The starting design was a 112-residue nanobody set against a histidine kinase from Negativicutes, possibly a single domain of that protein. All structures and binding outcomes here were predicted by computation, and none came from an assay.

Target sequence: MDFEKDELQTQILDNMPYGVYCLDPTRTIKYWSKGAEMISGYSAEEMIGRHCYENWLDHIDNQGVHLCKTMCPMTATMFDGKPRKAKVWLKAKNGARVPVLVQTAPLYQDSKIVGAIEYFYQIEDL

Starting nanobody: EVQLVESGGGLVQAGGSLRLSCVASGIDVDDHWMAWYRQPPGNERDWVATIVSSLTKYADSVKGRFTVSRDNAKNTLYLQMNSLEPEDTATYYCWDREDSIWGQGTLVTVSS

A model of the two together, with the target as the first chain:
Amino acid sequence: MDFEKDELQTQILDNMPYGVYCLDPTRTIKYWSKGAEMISGYSAEEMIGRHCYENWLDHIDNQGVHLCKTMCPMTATMFDGKPRKAKVWLKAKNGARVPVLVQTAPLYQDSKIVGAIEYFYQIEDL
Amino acid sequence: EVQLVESGGGLVQAGGSLRLSCVASGIDVDDHWMAWYRQPPGNERDWVATIVSSLTKYADSVKGRFTVSRDNAKNTLYLQMNSLEPEDTATYYCWDREDSIWGQGTLVTVSS
């Protein structure tokens, strides 16, 4: 029995250890993976419909500078379509700082950027 | 190997101008997320400006006075600093975010 395409995609995303979330052009969170719940402590129910600029994760870099203050990788990716990587510390719901590697990618529809995806996974704090 | 070398710092009177340079090797500055930071004497390093693609962003304290730019032919990031104030006294660093590489810094001293 073959999986339907949507069922397979859902199982792949649900079983990824990586956090995945998507933004639309208004910077509204439209998708929050189970990995994102596990790493951050925030549920999809809490996050979907929020804007990324509400700064729930409060990413900081290795110098302690808050990324919302300087420039968001997702904003840059939505501007020019270039994927980006960054090592950041997110603030989990319980207040703990979790070191992650984030990677961004543009979302296209009809050759126009309609949003962006961010993948993140926990790394060693070095 | 990625290397960043800042230059152009020095002593300047308040109201004056300086242009800092950051020469890069091992990367194309046009392709990378680049930034300027500064460390005032006895204080923590503060963010000054970011340039990525054609997007720029500035700290409120320098907005309208400082301009970040780059020259691809020279693989160099610039910080044009106008209307300098004593509070701008700091060691200025360029930073390549993707590689997490800092330059060694260049000292700017603004006298009153």
């Amino acid at each position: 029995m073959d999986f339907e395409k949507d069922e397979l995609q859902t199982q792949i995303l649900d079983n990824m250890p990586y956090g995945v979330y998507c933004l639309d052009p208004t910077r509204t969170i439209k998708y929050w993976s189970k990995g994102a719940e596990m790493i951050s402590g925030y549920s999809a129910e809490e996050m979907i419909g929020r804007h990324c600029y509400e700064n729930w994760l409060d990413h900081i870099d290795n110098q302690g500078v808050h990324l919302c203050k300087t420039m968001c990788p997702m904003t840059a990716t939505m501007f020019d379509g270039k994927p980006r990587k960054a090592k950041v510390w997110l603030k989990a719901k319980n207040g703990a700082r979790v070191p992650v590697l984030v990677q961004t990618a543009p979302l296209y529809q009809d050759s126009k950027i309609v949003g962006a995806i961010e993948y993140f996974y926990q790394i060693e704090d070095l | 190997e990625v290397q960043l070398v800042e230059s152009g710092g020095g002593l300047v009177q308040a109201g004056g101008s300086l242009r800092l340079s950051c020469v890069a090797s091992g990367i194309d500055v046009d392709d990378h997320w680049m930034a300027w930071y500064r460390q005032p004497p006895g204080n923590e390093r503060d963010w000054v400006a970011t340039i990525v693609s054609s997007l720029t962003k500035y700290a409120d304290s320098v907005k309208g006075r400082f301009t970040v730019s780059r020259d691809n032919a020279k693989n160099t990031l610039y910080l044009q600093m106008n209307s300098l104030e004593p509070e701008d006294t700091a060691t200025y660093y360029c930073w390549d975010r993707e590689d997490s590489i800092w330059g060694q810094g260049t000292l700017v001293t603004v006298s009153s």

Numbering ran sequentially along each chain, without an antibody scheme. In CDR1, binder Trp33 rested on target Met71, Cys72 and Pro73, while binder Asp31 formed a salt bridge with target Lys82. CDR2 covered target Met71 and the helix bearing Ala76, Phe79 and Asp80. CDR3 reached target Leu67, and the framework lay against neighbouring loop residues.

## Candidate 1

Per the model, p.Trp33Tyr with p.Ser54His probably boosted affinity greatly. The smaller ring at binder position 33 kept target Met71 and Pro73 and added hydrogen bonds to Thr70 and the Met71 backbone, suggesting that tyrosine suited this partly polar loop. Binder His54, like the serine, only grazed target Phe79. Both mutations were carried forward, their separate effects unknown.

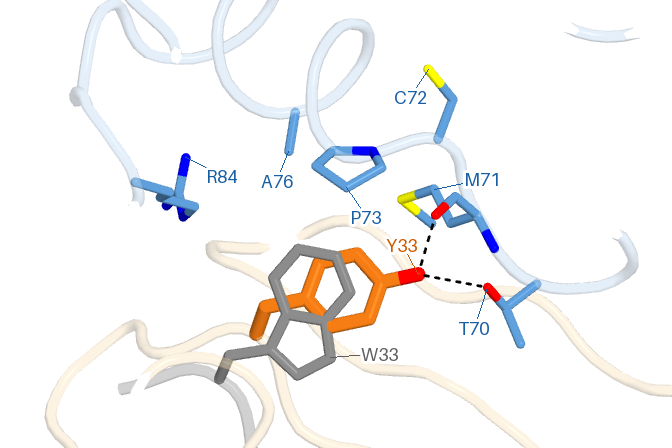
Close-up of p.Trp33Tyr, with the old side chain gray, the new one orange, and target residues including Thr70, Met71 and Pro73 blue. Each close-up shows one of several predicted models, with close polar atoms joined by dashes; the text goes by what most predictions agree on, which may be fewer bonds.

## Candidate 2

Together, p.Arg97Met, p.Glu98Trp and p.Ser100Asp likely made a far looser predicted binder than the best design so far. Binder Arg97 had touched target Pro73 and Ala86, and binder Glu98 had paired with target Arg84. Losing that salt bridge may have hurt, but no reliable pose emerged.

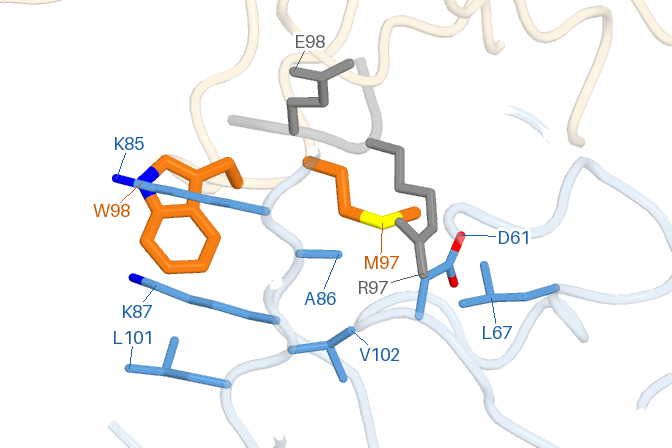
Mutations p.Arg97Met and p.Glu98Trp with target Lys85, Ala86 and Lys87.

## Candidate 3

In predicted binding, the p.Thr50Ser, p.Leu55Tyr and p.Trp95Gln variant fell far below the best design so far. The original side chains had covered target Met71, Phe79 and Leu67. More polar replacements perhaps suited this hydrophobic surface poorly, though their placement was uncertain.

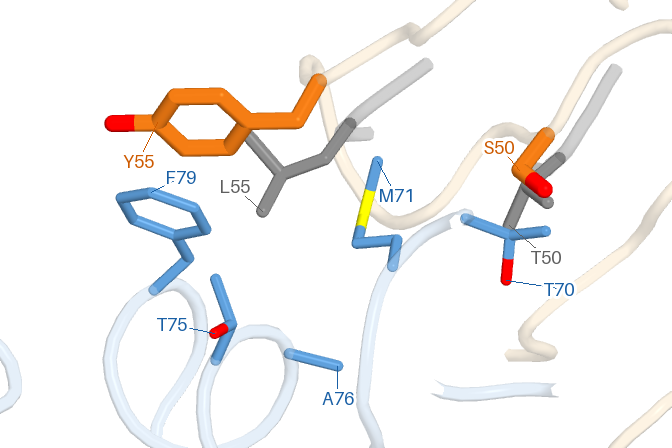
Mutations p.Leu55Tyr and p.Thr50Ser with target Met71 and Phe79.

## Candidate 4

The model indicated that p.Thr50Tyr, p.Arg97Met and p.Glu98Trp probably raised affinity. The pose shifted. Where binder Thr50 had touched target Met71, tyrosine reached target Val65 and Leu67 and hydrogen-bonded to Asp61. Binder Met97 lay on target Ala86 and Lys87. Binder Trp98 gave up the salt bridge to target Arg84, spreading over Lys85, Ala86, Lys87 and Leu101 with a backbone hydrogen bond to Lys87.

The larger rings plausibly buried more surface. Both CDR3 mutations had also appeared in candidate 2, so their value seemed to depend on their partners. All three were kept.

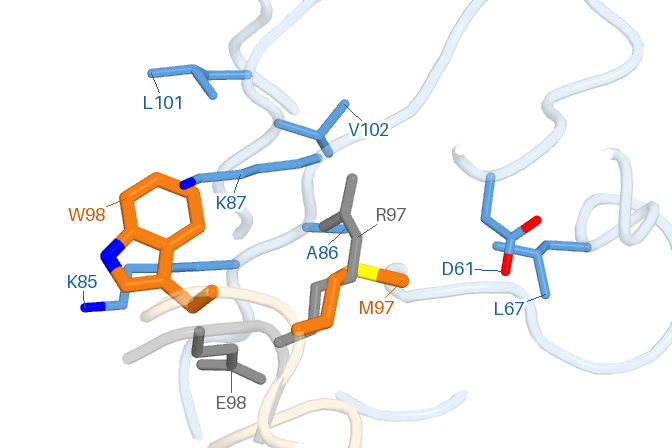
Mutations p.Glu98Trp and p.Arg97Met with target Ala86, Lys87 and Leu101, the old binder laid onto the new pose.

## Candidate 5

Adding p.Ser53Tyr and p.Leu55Phe likely loosened modelled binding greatly. Binder Ser53 had hydrogen-bonded to target Asp80, and binder Leu55 had fitted against target Met71 and Thr75. No dependable pose was found; two rings may have crowded the helix.

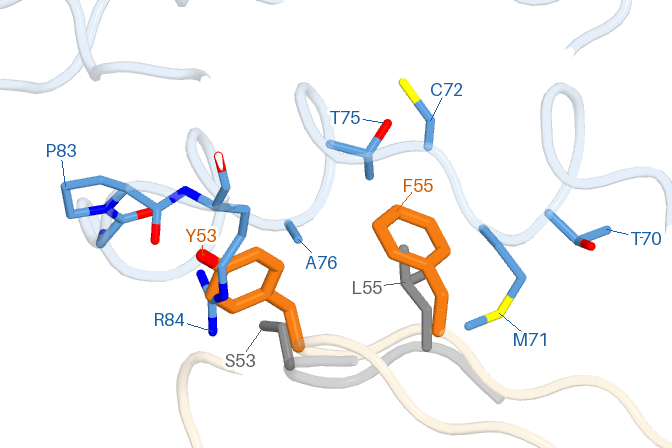
Mutations p.Ser53Tyr and p.Leu55Phe, laid onto the earlier pose, with target Met71, Thr75 and Ala76.

## Candidate 6

The p.His32Asp, p.Tyr33Phe and p.His54Asp variant greatly underperformed the best design so far in computed binding. It lacked the binder's Tyr33 hydroxyl, the likely partner of the target Met71 backbone, and put a charge where binder His54 had met target Thr75 and Phe79. Either could have mattered, but the pose was unresolved.

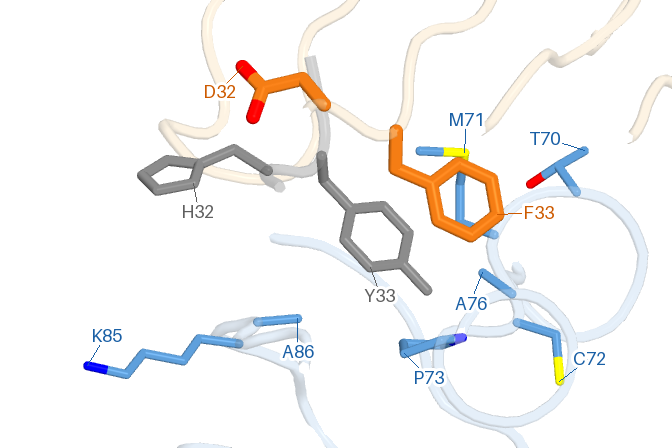
Mutations p.Tyr33Phe and p.His32Asp with target Met71, Pro73 and Lys85.

## Candidate 7

Per the model, p.Val29Ile, p.His32Asn and p.Lys57His probably left affinity about unchanged. Binder position 57 kept target Met71 but traded Val65 and a hydrogen bond to the His66 backbone for one to Thr70, apparently an even exchange. The other two positions made little or no contact, and nothing was retained.

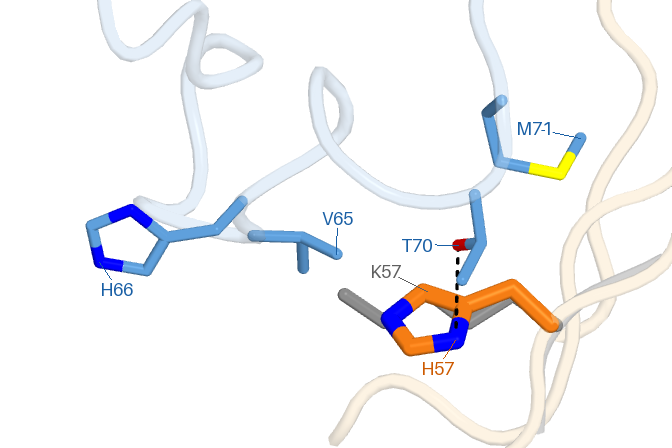
Mutation p.Lys57His with target Val65, His66, Thr70 and Met71.

## Candidate 8

Combining p.Val29Ile, p.Lys57His and p.Ser100Asp likely gave a tighter predicted binder. Binder His57 again bonded to target Thr70, and binder Ile29 had no lasting contact. Binder position 100 lost its hydrogen bond to target Lys87, while binder Trp95 gained contact with target Asn62. The advantage over candidate 7 lay in adding Asp100 or keeping His32 in the binder, though the contacts did not clearly explain it. All three mutations were carried forward.

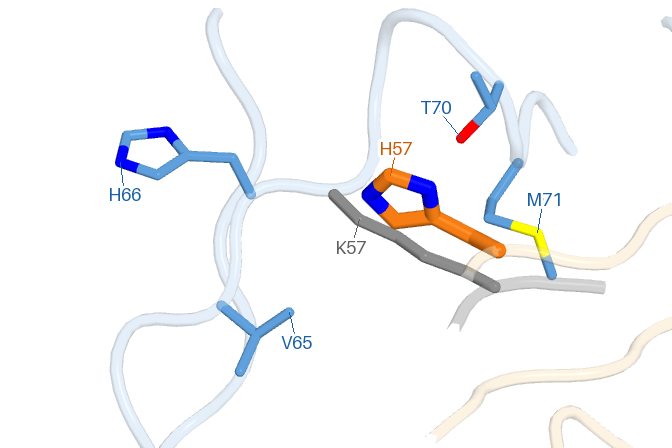
Mutation p.Lys57His amid target Val65, His66, Thr70 and Met71.

## Candidate 9

Predicted binding of the p.Ser53Tyr, p.Leu55Phe and p.Thr56Leu variant trailed the best design so far by a wide margin. Binder Thr56 had only brushed target Met71. As in candidate 5, the nanobody could not be placed reliably, again suggesting too much bulk beside the target helix.

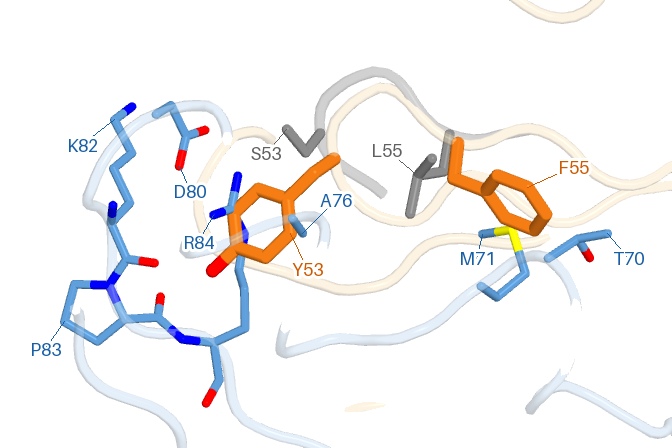
Mutations p.Ser53Tyr and p.Leu55Phe, laid onto the earlier pose, with target Met71, Ala76 and Asp80.

## Candidate 10

According to the model, p.Leu55Ile with p.Thr56Ser probably lowered affinity. Binder Ile55 kept target Met71 and Thr75 and added Ala86, binder position 56 stayed marginal, and binder Ser53 gained a hydrogen bond to target Arg84. These contacts did not account for the decline.

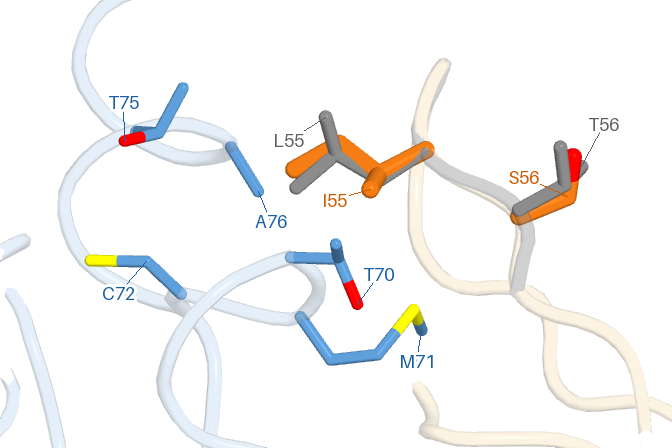
Mutations p.Leu55Ile and p.Thr56Ser with target Met71, Thr75 and Ala76.

## Candidate 11

With p.Asp31Leu and p.Ile51Asp, the nanobody was expected to bind far more loosely. Leucine could not keep binder Asp31's salt bridge to target Lys82. Binder Ile51 had scarcely met the target, so a charge there might instead have disturbed the nanobody's own packing. No trustworthy pose distinguished these explanations.

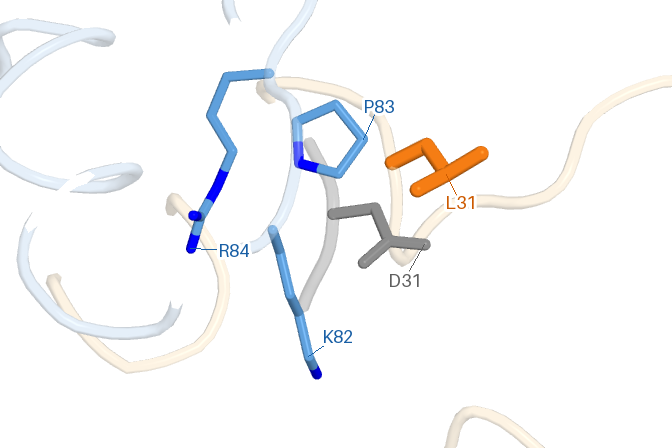
Mutation p.Asp31Leu with target Lys82, Pro83 and Arg84.

## Candidate 12

The variant with reversions p.Tyr50Thr, p.His54Ser and p.His57Lys greatly underperformed the best design so far in modelled binding. Binder Thr50 lost the tyrosine's hold on target Asp61, Val65, Leu67 and Met71, and binder Ser54 merely skimmed target Phe79. Hydrogen bonds from binder Lys57 to the target backbone at Cys68 and Lys69 apparently did not compensate.

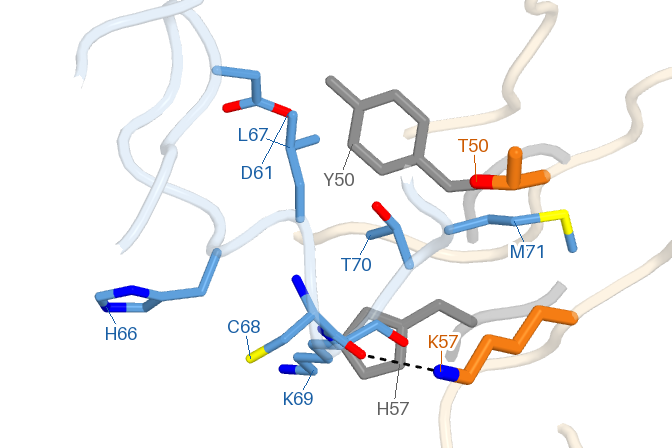
Mutations p.His57Lys and p.Tyr50Thr with target Asp61, Cys68, Lys69 and Thr70.

## Candidate 13

Per the model, p.Tyr50Thr, p.His54Ser and p.Trp98Glu probably cut affinity sharply. Binder Glu98 recovered its salt bridge to target Arg84, but the packing of three rings was gone. An ion pair, which must compete with water, was perhaps a poor substitute.

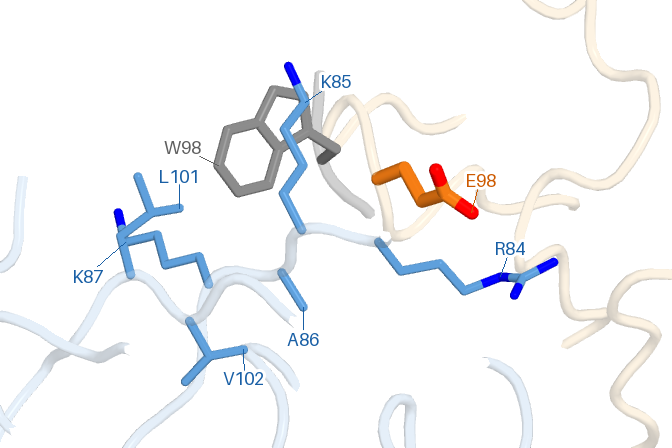
Mutation p.Trp98Glu with target Arg84, Lys87 and Leu101.

## Candidate 14

Introducing p.Ile51Tyr, p.His54Gly and p.Leu55Thr likely made a much looser predicted binder. Binder His54 and Leu55 had together covered target Met71, Thr75 and Phe79. Smaller residues may have uncovered that patch, although no credible pose was available to show it.

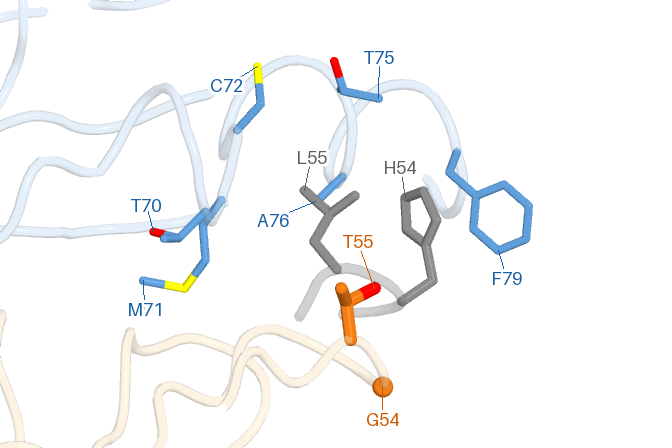
Mutations p.Leu55Thr and p.His54Gly with target Met71, Thr75 and Phe79.

## Candidate 15

Computed binding of the p.Tyr50Thr, p.His54Asp and p.His57Glu variant fell far short of the best design so far. Three rings that had contacted the target were removed, and the new acids might have been repelled by target Asp61 and Asp80. The arrangement of the complex remained uncertain.

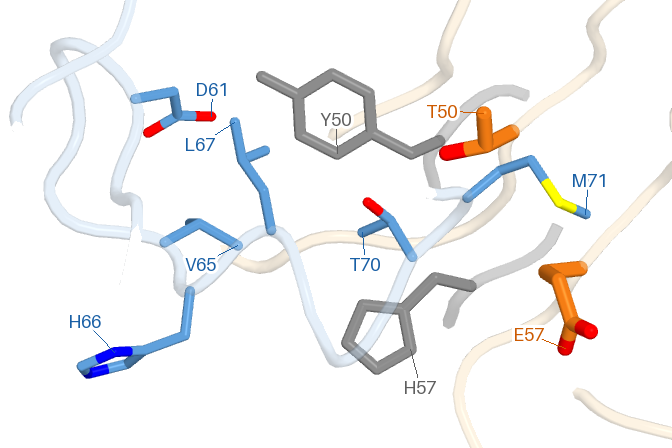
Mutations p.Tyr50Thr and p.His57Glu with target Asp61, Thr70 and Met71.

## Candidate 16

In the model, p.Tyr33Ile, p.His54Phe and p.Trp98Leu probably reduced affinity greatly. Binder position 33 lost its hydrogen bond to target Met71 and most of its packing. Binder Phe54 kept only target Phe79, and binder Leu98 lost target Leu101 and the backbone bond to Lys87. Hydrophobicity alone seemed unable to replace reach and hydrogen bonding.

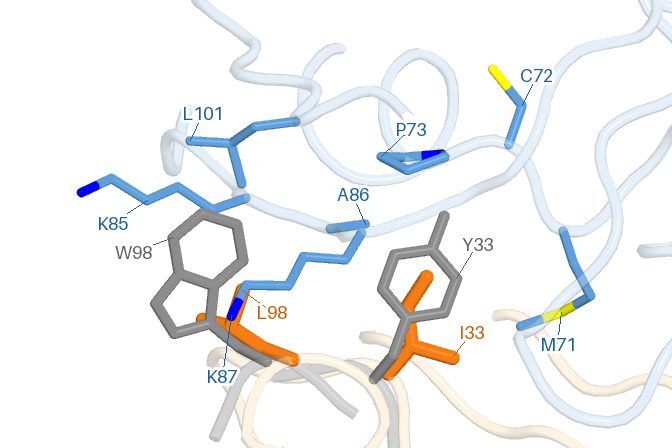
Mutations p.Trp98Leu and p.Tyr33Ile with target Met71, Pro73, Lys87 and Leu101.

## Candidate 17

Together, p.Tyr33Ala, p.Leu55Ile and p.Thr56Ser likely left predicted binding far looser. The last two had caused a smaller decline in candidate 10, whereas now no convincing pose remained. That comparison suggested that binder Tyr33 anchored the nanobody on target Met71, Pro73 and Ala86.

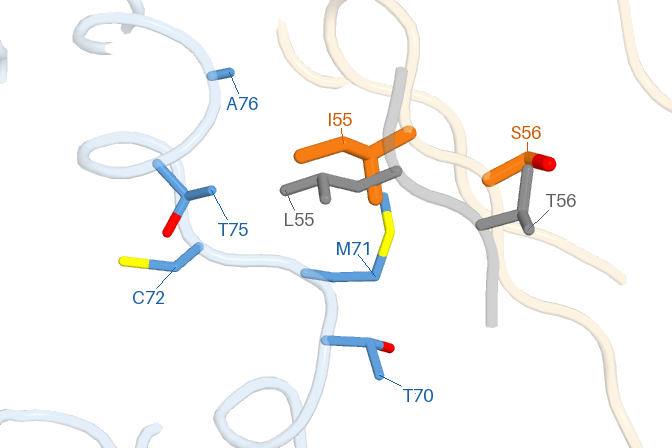
Mutations p.Leu55Ile and p.Thr56Ser beside target Met71, Thr75 and Ala76.

## Candidate 18

The p.Tyr50Thr, p.His57Lys and p.Trp98Glu variant's predicted binding lagged far behind the best design so far. The pose shifted, and binder Lys57 and Glu98 returned to target Lys69 and Arg84, respectively. This apparently could not offset the lost aromatic packing and binder Asp30's lost bonds to target Lys82 and Arg84.

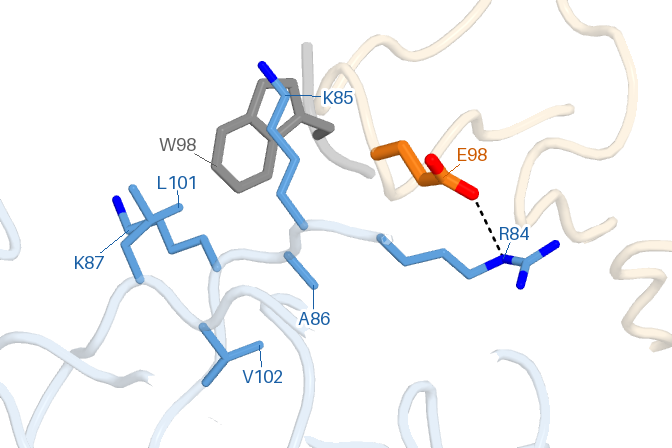
Mutation p.Trp98Glu beside target Arg84, Ala86 and Lys87.

## What the predictions favored

Candidate 8 was the best design overall, with far better predicted binding than the start and a moderately confident interface. It carried p.Val29Ile, p.Trp33Tyr, p.Thr50Tyr, p.Ser54His, p.Lys57His, p.Arg97Met, p.Glu98Trp and p.Ser100Asp.

Final nanobody: EVQLVESGGGLVQAGGSLRLSCVASGIDIDDHYMAWYRQPPGNERDWVAYIVSHLTHYADSVKGRFTVSRDNAKNTLYLQMNSLEPEDTATYYCWDMWDDIWGQGTLVTVSS

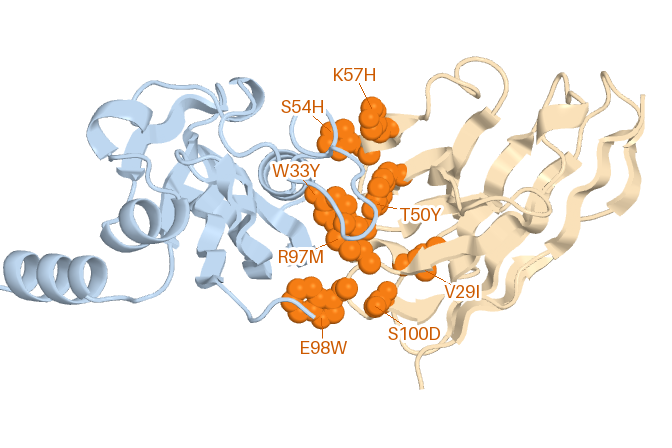
The final complex, with the target pale blue, the binder pale orange and side chains differing from the start as orange spheres.

Because mutations came in groups, preferences at single positions remained inferences. The predictions favored rings that could both pack and hydrogen-bond around target Met71: binder Tyr33 for its backbone, binder Tyr50 for target Asp61, and binder His57 for target Thr70. On the target strand from Lys85 to Lys87, they favored broad nonpolar coverage by binder Met97 and Trp98, at least alongside Tyr50.

Against the target helix, the preferred binder residues were a small polar Ser53, a His54 ring and an aliphatic Leu55, while the binder's acidic Asp30 and Asp31 paired with target Lys82. The predictions disfavored combinations that shrank binder positions 33, 50 or 98, placed aromatic bulk at 53 and 55, removed the charge at 31, or introduced acids at 51, 54 or 57.